The target is a sulfurtransferase from a Flammeovirgaceae bacterium, possibly a single domain of the protein.

Target sequence: MKEIQDLIKSGSIIIDVRSNEEFREGHVSSSVNIPLNEVVNRIDEFKSIEQPFLLCCLSGHRSEQASEYLQSMNIECVNAGGWQQLQSWLSDHSD

The binder is a nanobody, numbered sequentially along its chain.

Starting sequence: EVQLVESGGGLVQAGGSLRLSCVASGITISDEDLAWYRQPPGNERDWVATIIEGVKLYADSVKGRFTVSRDNAKNTLYLQMNSLEPEDTATYYCWDDDYDIWGQGTLVTVSS

The target site is mostly helical. One stretch carries Leu36, Asn37, Val40 and Asn41, another carries His61, Arg62, Glu64, Gln65, Glu68, Tyr69 and Ser72, and Ser59 lies in a loop. All structures and outcomes here come from a prediction model, so real binding may differ.

Every mutation is in the binder. Each variant is built on and compared with the baseline, the best design so far.

## Variant 1: D33I

The binder's Asp33, in CDR1, only grazes the target's Arg62. What happens when it becomes isoleucine?

Prediction: D33I comes out far ahead and becomes the baseline. Ile33 rests against Arg62, although the binder's Ile52 loses contact with the target's Leu36, and Glu53 with Asn37. An acid near arginine looks attractive, but this one hardly engages it, and a branched hydrocarbon probably fits better along arginine's nonpolar stem.

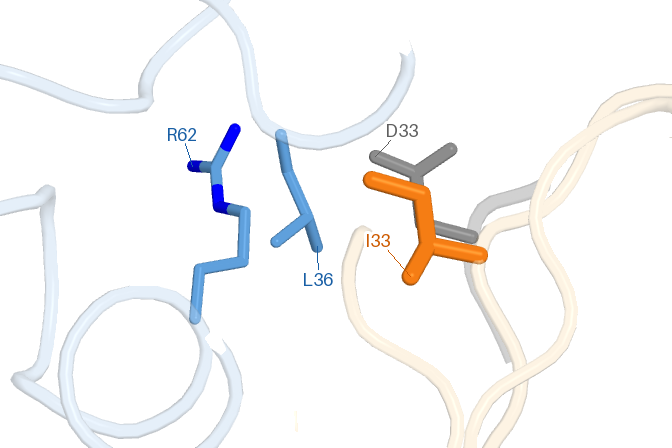
Close-up of D33I with the target's Leu36 and Arg62, showing the old side chain in gray, the new one in orange and target residues in blue. Dashes in these pictures mark polar contacts in a single prediction; the text goes by what most predictions agree on, which may be fewer bonds.

## Variant 2: I33Q

The binder's Ile33 now lies against the target's Arg62. How does a polar glutamine compare?

Prediction: I33Q is expected to hurt greatly, so Ile33 stays. Gln33 merely brushes the target's Leu36 and Arg62. This suggests that isoleucine contributes nonpolar packing, beyond simply removing a charge.

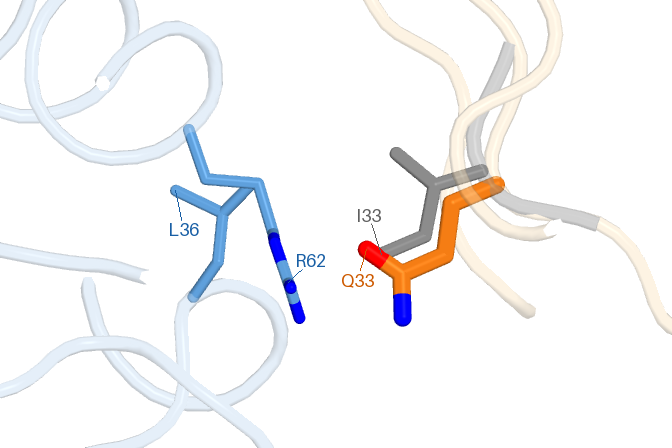
Close-up of I33Q with the target's Leu36 and Arg62.

## Variant 3: L57I

In CDR2, the binder's Leu57 touches the target's Val40 and Tyr69. What does its isomer, isoleucine, do here?

Prediction: L57I comes out about level, and the baseline keeps leucine. Ile57 holds on to Tyr69 and trades Val40 for Gln65. With the same size and similar hydrophobicity, it seems to make an even exchange.

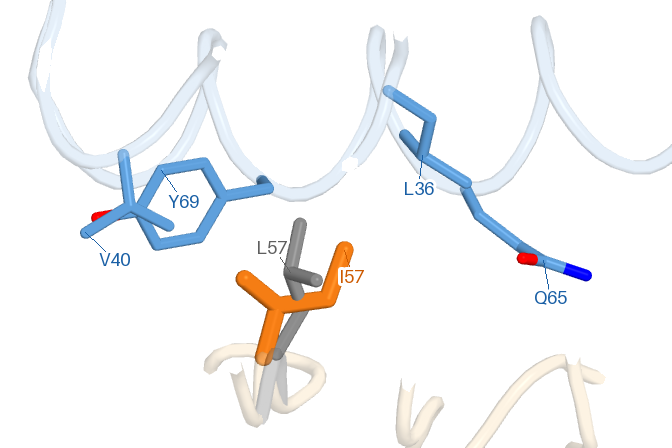
Close-up of L57I with the target's Leu36, Val40, Gln65 and Tyr69.

## Variant 4: I33Y and T50I

The binder's Ile33 meets the target's Arg62, while Thr50 in CDR2 sits against Gln65 and hydrogen-bonds to it. What follows from tyrosine at 33 and isoleucine at 50?

Prediction: This variant is far less likely to bind, by the model, and is dropped. It has no reliable placement on the target. Tyrosine may be too bulky, and isoleucine lacks threonine's hydrogen-bonding hydroxyl, but the two effects cannot be separated.

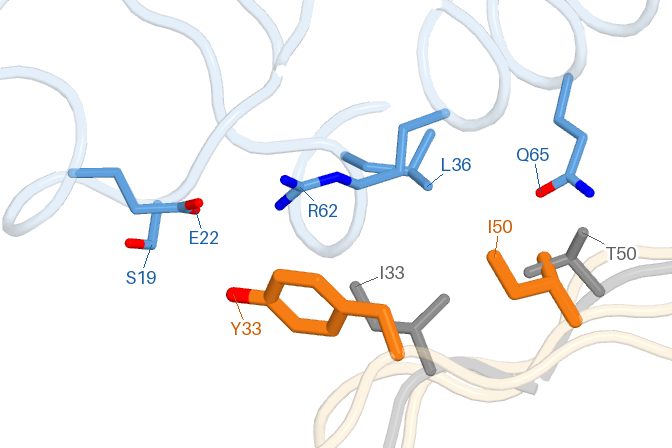
Close-up of I33Y and T50I with the target's Ser19, Glu22, Leu36, Arg62 and Gln65.

## Variant 5: V55W

The binder's Val55, in CDR2, leans on the target's Val40. How does the much larger tryptophan fare?

Prediction: V55W falls far behind, and valine remains. Trp55 reaches Val40 and Asn41, while the binder's Ile52 and Glu53 regain the target's Leu36 and Asn37, respectively. These added contacts do not explain the loss, and they show that touching more of the target need not improve a design.

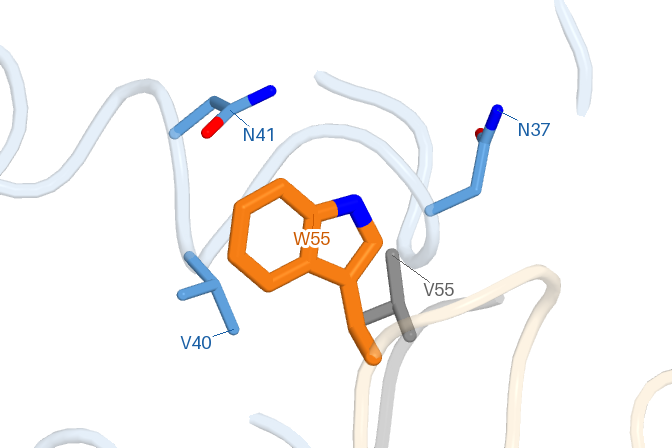
Close-up of V55W with the target's Asn37, Val40 and Asn41.

## Variant 6: K56T

The binder's Lys56, also in CDR2, has no consistent contact with the target. What is the effect of threonine?

Prediction: K56T is expected to help and joins the baseline. Thr56 only skims the target's Val40, which hardly accounts for the gain. Threonine suits extended backbones, so it may steady the neighbouring binder residues that do meet the target.

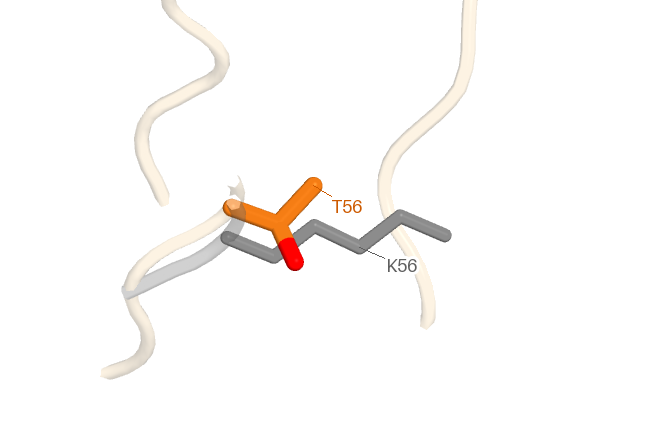
Close-up of K56T, with no target residue near enough to be drawn.

## Variant 7: I33Q

With Thr56 in place, the binder's Ile33 still lies against the target's Arg62. How does glutamine do in this setting?

Prediction: I33Q again comes out far behind and is discarded. This time Gln33 stays against Arg62 and hydrogen-bonds to the target's Gln65, while the binder's Val55 loses the target's Asn37. The new bond apparently cannot replace isoleucine's nonpolar fit, perhaps because an amide must give up bonds to water to make it.

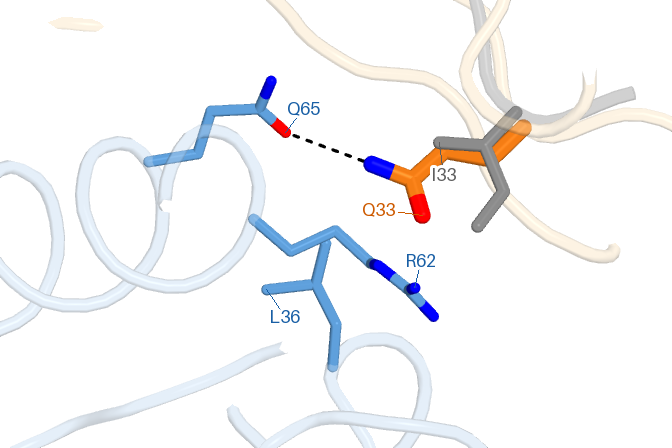
Close-up of I33Q with the target's Leu36, Arg62 and Gln65.

## Variant 8: A35G

The binder's Ala35, in CDR1, makes glancing contact with the target's Gln65. What if glycine takes its place?

Prediction: By the model, A35G is less likely to bind, so alanine stays. Gly35 has no lasting contact with the target. Removing the methyl group may leave a small gap or loosen the binder's backbone.

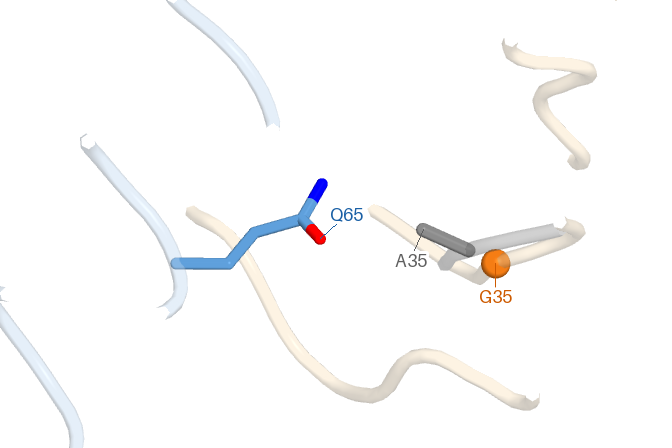
Close-up of A35G with the target's Gln65.

## Variant 9: I52G and D98E

In CDR2, the binder's Ile52 touches the target's Leu36 and Asn37, while Asp98 in CDR3 has no steady partner. What do glycine at 52 and glutamate at 98 do together?

Prediction: The pair comes out ahead, and both mutations enter the baseline. Gly52 barely reaches Asn37, and Glu98 remains unengaged. The binder's Ile33 and Leu57 now meet the target's Leu36, though Leu57 lets go of Val40, and the backbone of Glu53 hydrogen-bonds to Asn37. Losing the side chain at 52 may let its neighbours settle closer, but neither mutation is tested alone.

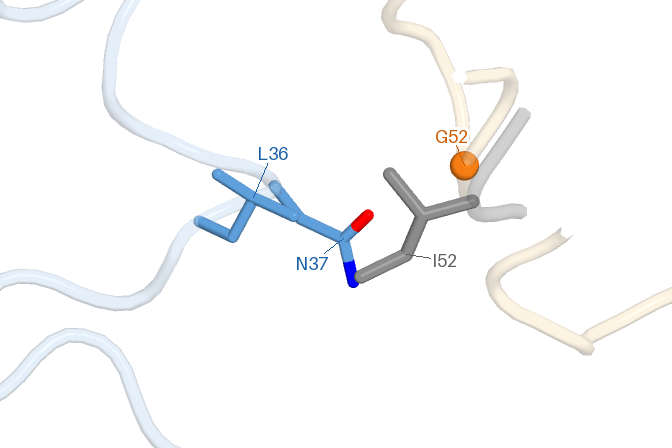
Close-up of I52G with the target's Leu36 and Asn37.

## Variant 10: D97Q

The binder's Asp97, in CDR3, sits against the target's Arg62 and forms a salt bridge with it. How does a neutral glutamine perform?

Prediction: D97Q is expected to hurt badly, and Asp97 is retained. The model finds no dependable arrangement for the complex. Glutamine can form hydrogen bonds but not a salt bridge, so the lost charge pairing is a likely cause.

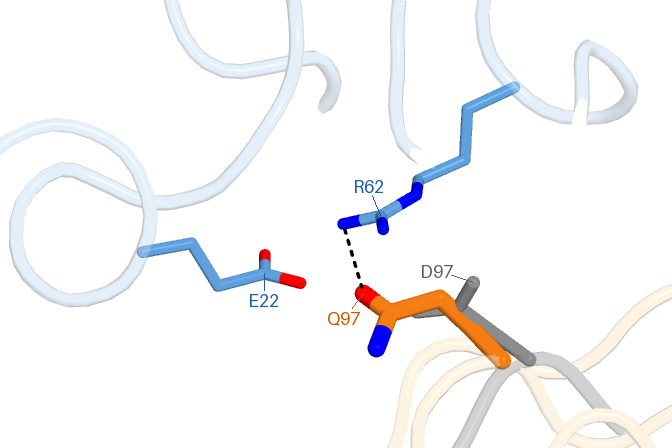
Close-up of D97Q with the target's Glu22 and Arg62.

## Variant 11: D97H

The baseline still pairs the binder's Asp97 with the target's Arg62. What about histidine, whose ring could stack with arginine?

Prediction: D97H lands far behind and is set aside. The binder's position is again uncertain, so no new contacts can be trusted. Histidine is mostly uncharged at neutral pH, and it probably fails here for the same reason as glutamine.

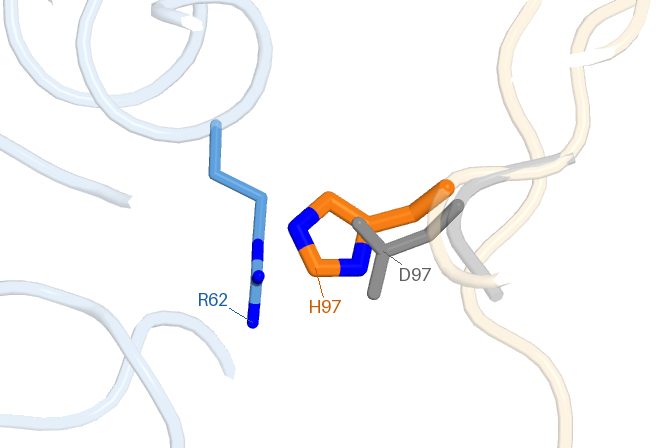
Close-up of D97H, laid onto the baseline's pose, with the target's Arg62.

## Variant 12: E32K and L57F

The binder's Glu32, in CDR1, makes no regular contact, while Leu57 touches the target's Leu36 and Tyr69. What comes of lysine at 32 and phenylalanine at 57?

Prediction: This variant is more likely to bind, by the model, and becomes the baseline. Lys32 has no steady partner either. Phe57 spans the target's Leu36, Val40, Gln65 and Tyr69, while the binder's Val55 gives up Val40. A broad ring plausibly suits this largely nonpolar patch, though the charge reversal at 32 may also contribute.

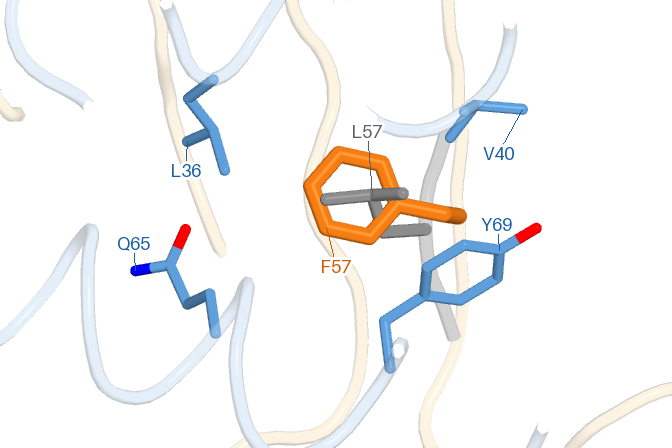
Close-up of L57F with the target's Leu36, Val40, Gln65 and Tyr69.

## Variant 13: D97Q

Alongside Lys32 and Phe57, the binder's Asp97 keeps its salt bridge to the target's Arg62. What does glutamine do now?

Prediction: D97Q comes out behind, though less severely than before, and is not kept. Gln97 lies against Arg62 without the salt bridge. The revised interface may hold the binder in place better, yet the negative charge still appears to matter.

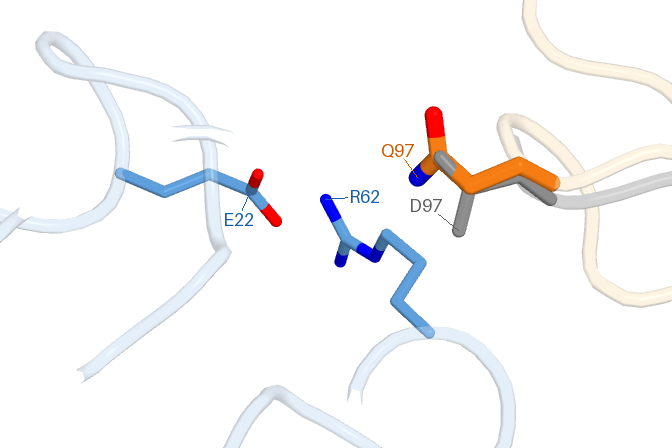
Close-up of D97Q with the target's Glu22 and Arg62.

## Variant 14: I33N and T50N

The binder's Ile33 now nestles against the target's Leu36 and Asn37, and Thr50 touches and hydrogen-bonds to Gln65. What happens with asparagine at both positions?

Prediction: Together they are expected to hurt a great deal, so the baseline stands. Asn50 preserves both the contact and the hydrogen bond with Gln65, but Asn33 only brushes Leu36, Arg62 and Gln65. Position 33 is the likelier cause, given how glutamine fares there, although T50N cannot be cleared.

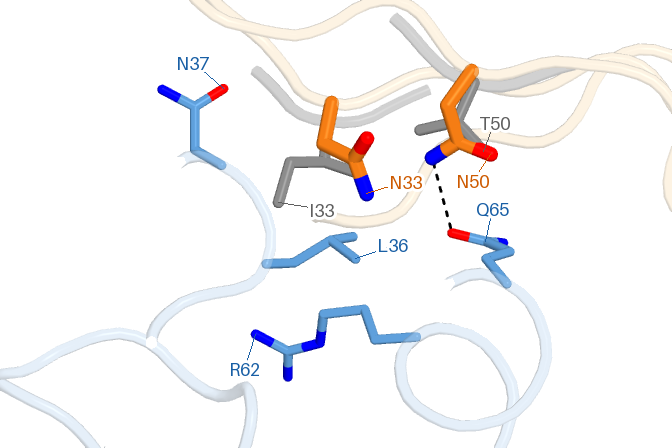
Close-up of I33N and T50N with the target's Leu36, Asn37, Arg62 and Gln65.

## Variant 15: E53S and F57V

In CDR2, the binder's Glu53 hydrogen-bonds through its backbone to the target's Asn37, and Phe57 covers Leu36, Val40, Gln65 and Tyr69. How do serine at 53 and valine at 57 compare?

Prediction: The variant trails far behind and is dropped. The model cannot place it with confidence. Serine could in principle keep a backbone bond, whereas valine is probably too short to span the patch under Phe57. That points toward F57V without isolating it.

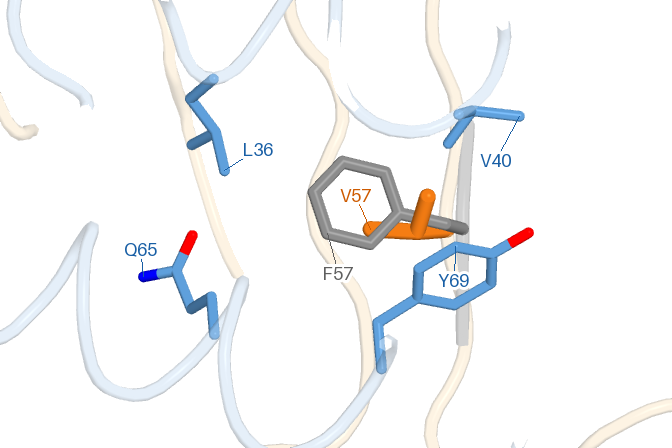
Close-up of F57V, laid onto the baseline's pose, with the target's Leu36, Val40, Gln65 and Tyr69.

## Variant 16: I33W and W95F

The binder's Ile33 contacts the target's Leu36 and Asn37, and Trp95 in CDR3 rests on His61. What results from tryptophan at 33 and phenylalanine at 95?

Prediction: Binding is far less likely, by the model, and neither mutation is kept. No trustworthy pose emerges. Tryptophan may crowd position 33, or the smaller ring at 95 may cover His61 poorly, or both.

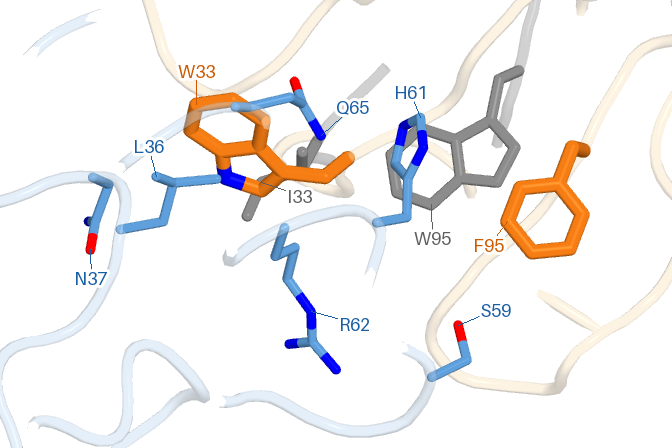
Close-up of I33W and W95F with the target's Leu36, Asn37, Ser59, His61, Arg62 and Gln65.

## What the predictions favor

The best design is variant 12, which carries E32K, D33I, I52G, K56T, L57F and D98E. It comes out far ahead of the start, and its interface is predicted with confidence.

Final sequence: EVQLVESGGGLVQAGGSLRLSCVASGITISDKILAWYRQPPGNERDWVATIGEGVTFYADSVKGRFTVSRDNAKNTLYLQMNSLEPEDTATYYCWDDEYDIWGQGTLVTVSS

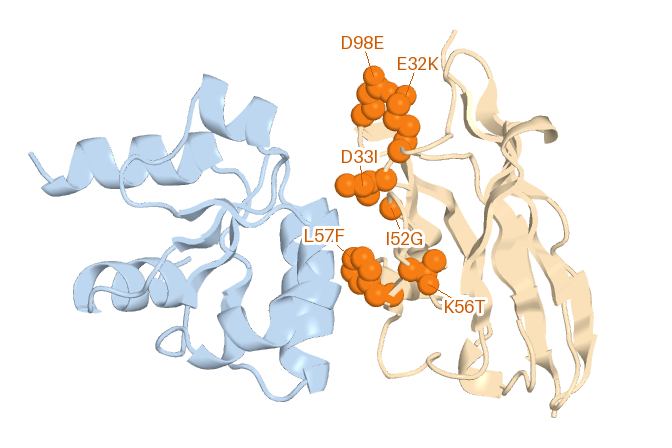
The whole final complex, with the target in pale blue, the binder in pale orange and side chains that differ from the start as orange spheres.

The predictions favor nonpolar side chains around the target's Leu36. At binder position 33, that means isoleucine, against Leu36 and Asn37. At 57, a sizeable hydrophobic residue suits the patch of Leu36, Val40, Gln65 and Tyr69, with phenylalanine in the best design. Nearby, that design has Gly52, Val55 and Thr56, and a backbone hydrogen bond from Glu53 to the target's Asn37.

On the polar side, the predictions favor an acid at binder position 97, paired with the target's Arg62. The binder's Thr50 hydrogen-bonds to Gln65, and its framework Tyr37 to Glu64 and Gln65. The binder's Trp95, Asp100 and Trp102 gather around the target's His61, while Trp47 covers Gln65, Glu68 and Tyr69, and Asp60 meets Ser72. None of these supporting residues is mutated alone, so their individual worth is unknown.

The changes to avoid, by the model, are aspartate or glutamine at 33, glycine at 35, tryptophan at 55 and loss of the negative charge at 97. Asparagine or a large aromatic at 33 and valine at 57 also look unfavorable, though each appears only alongside another mutation.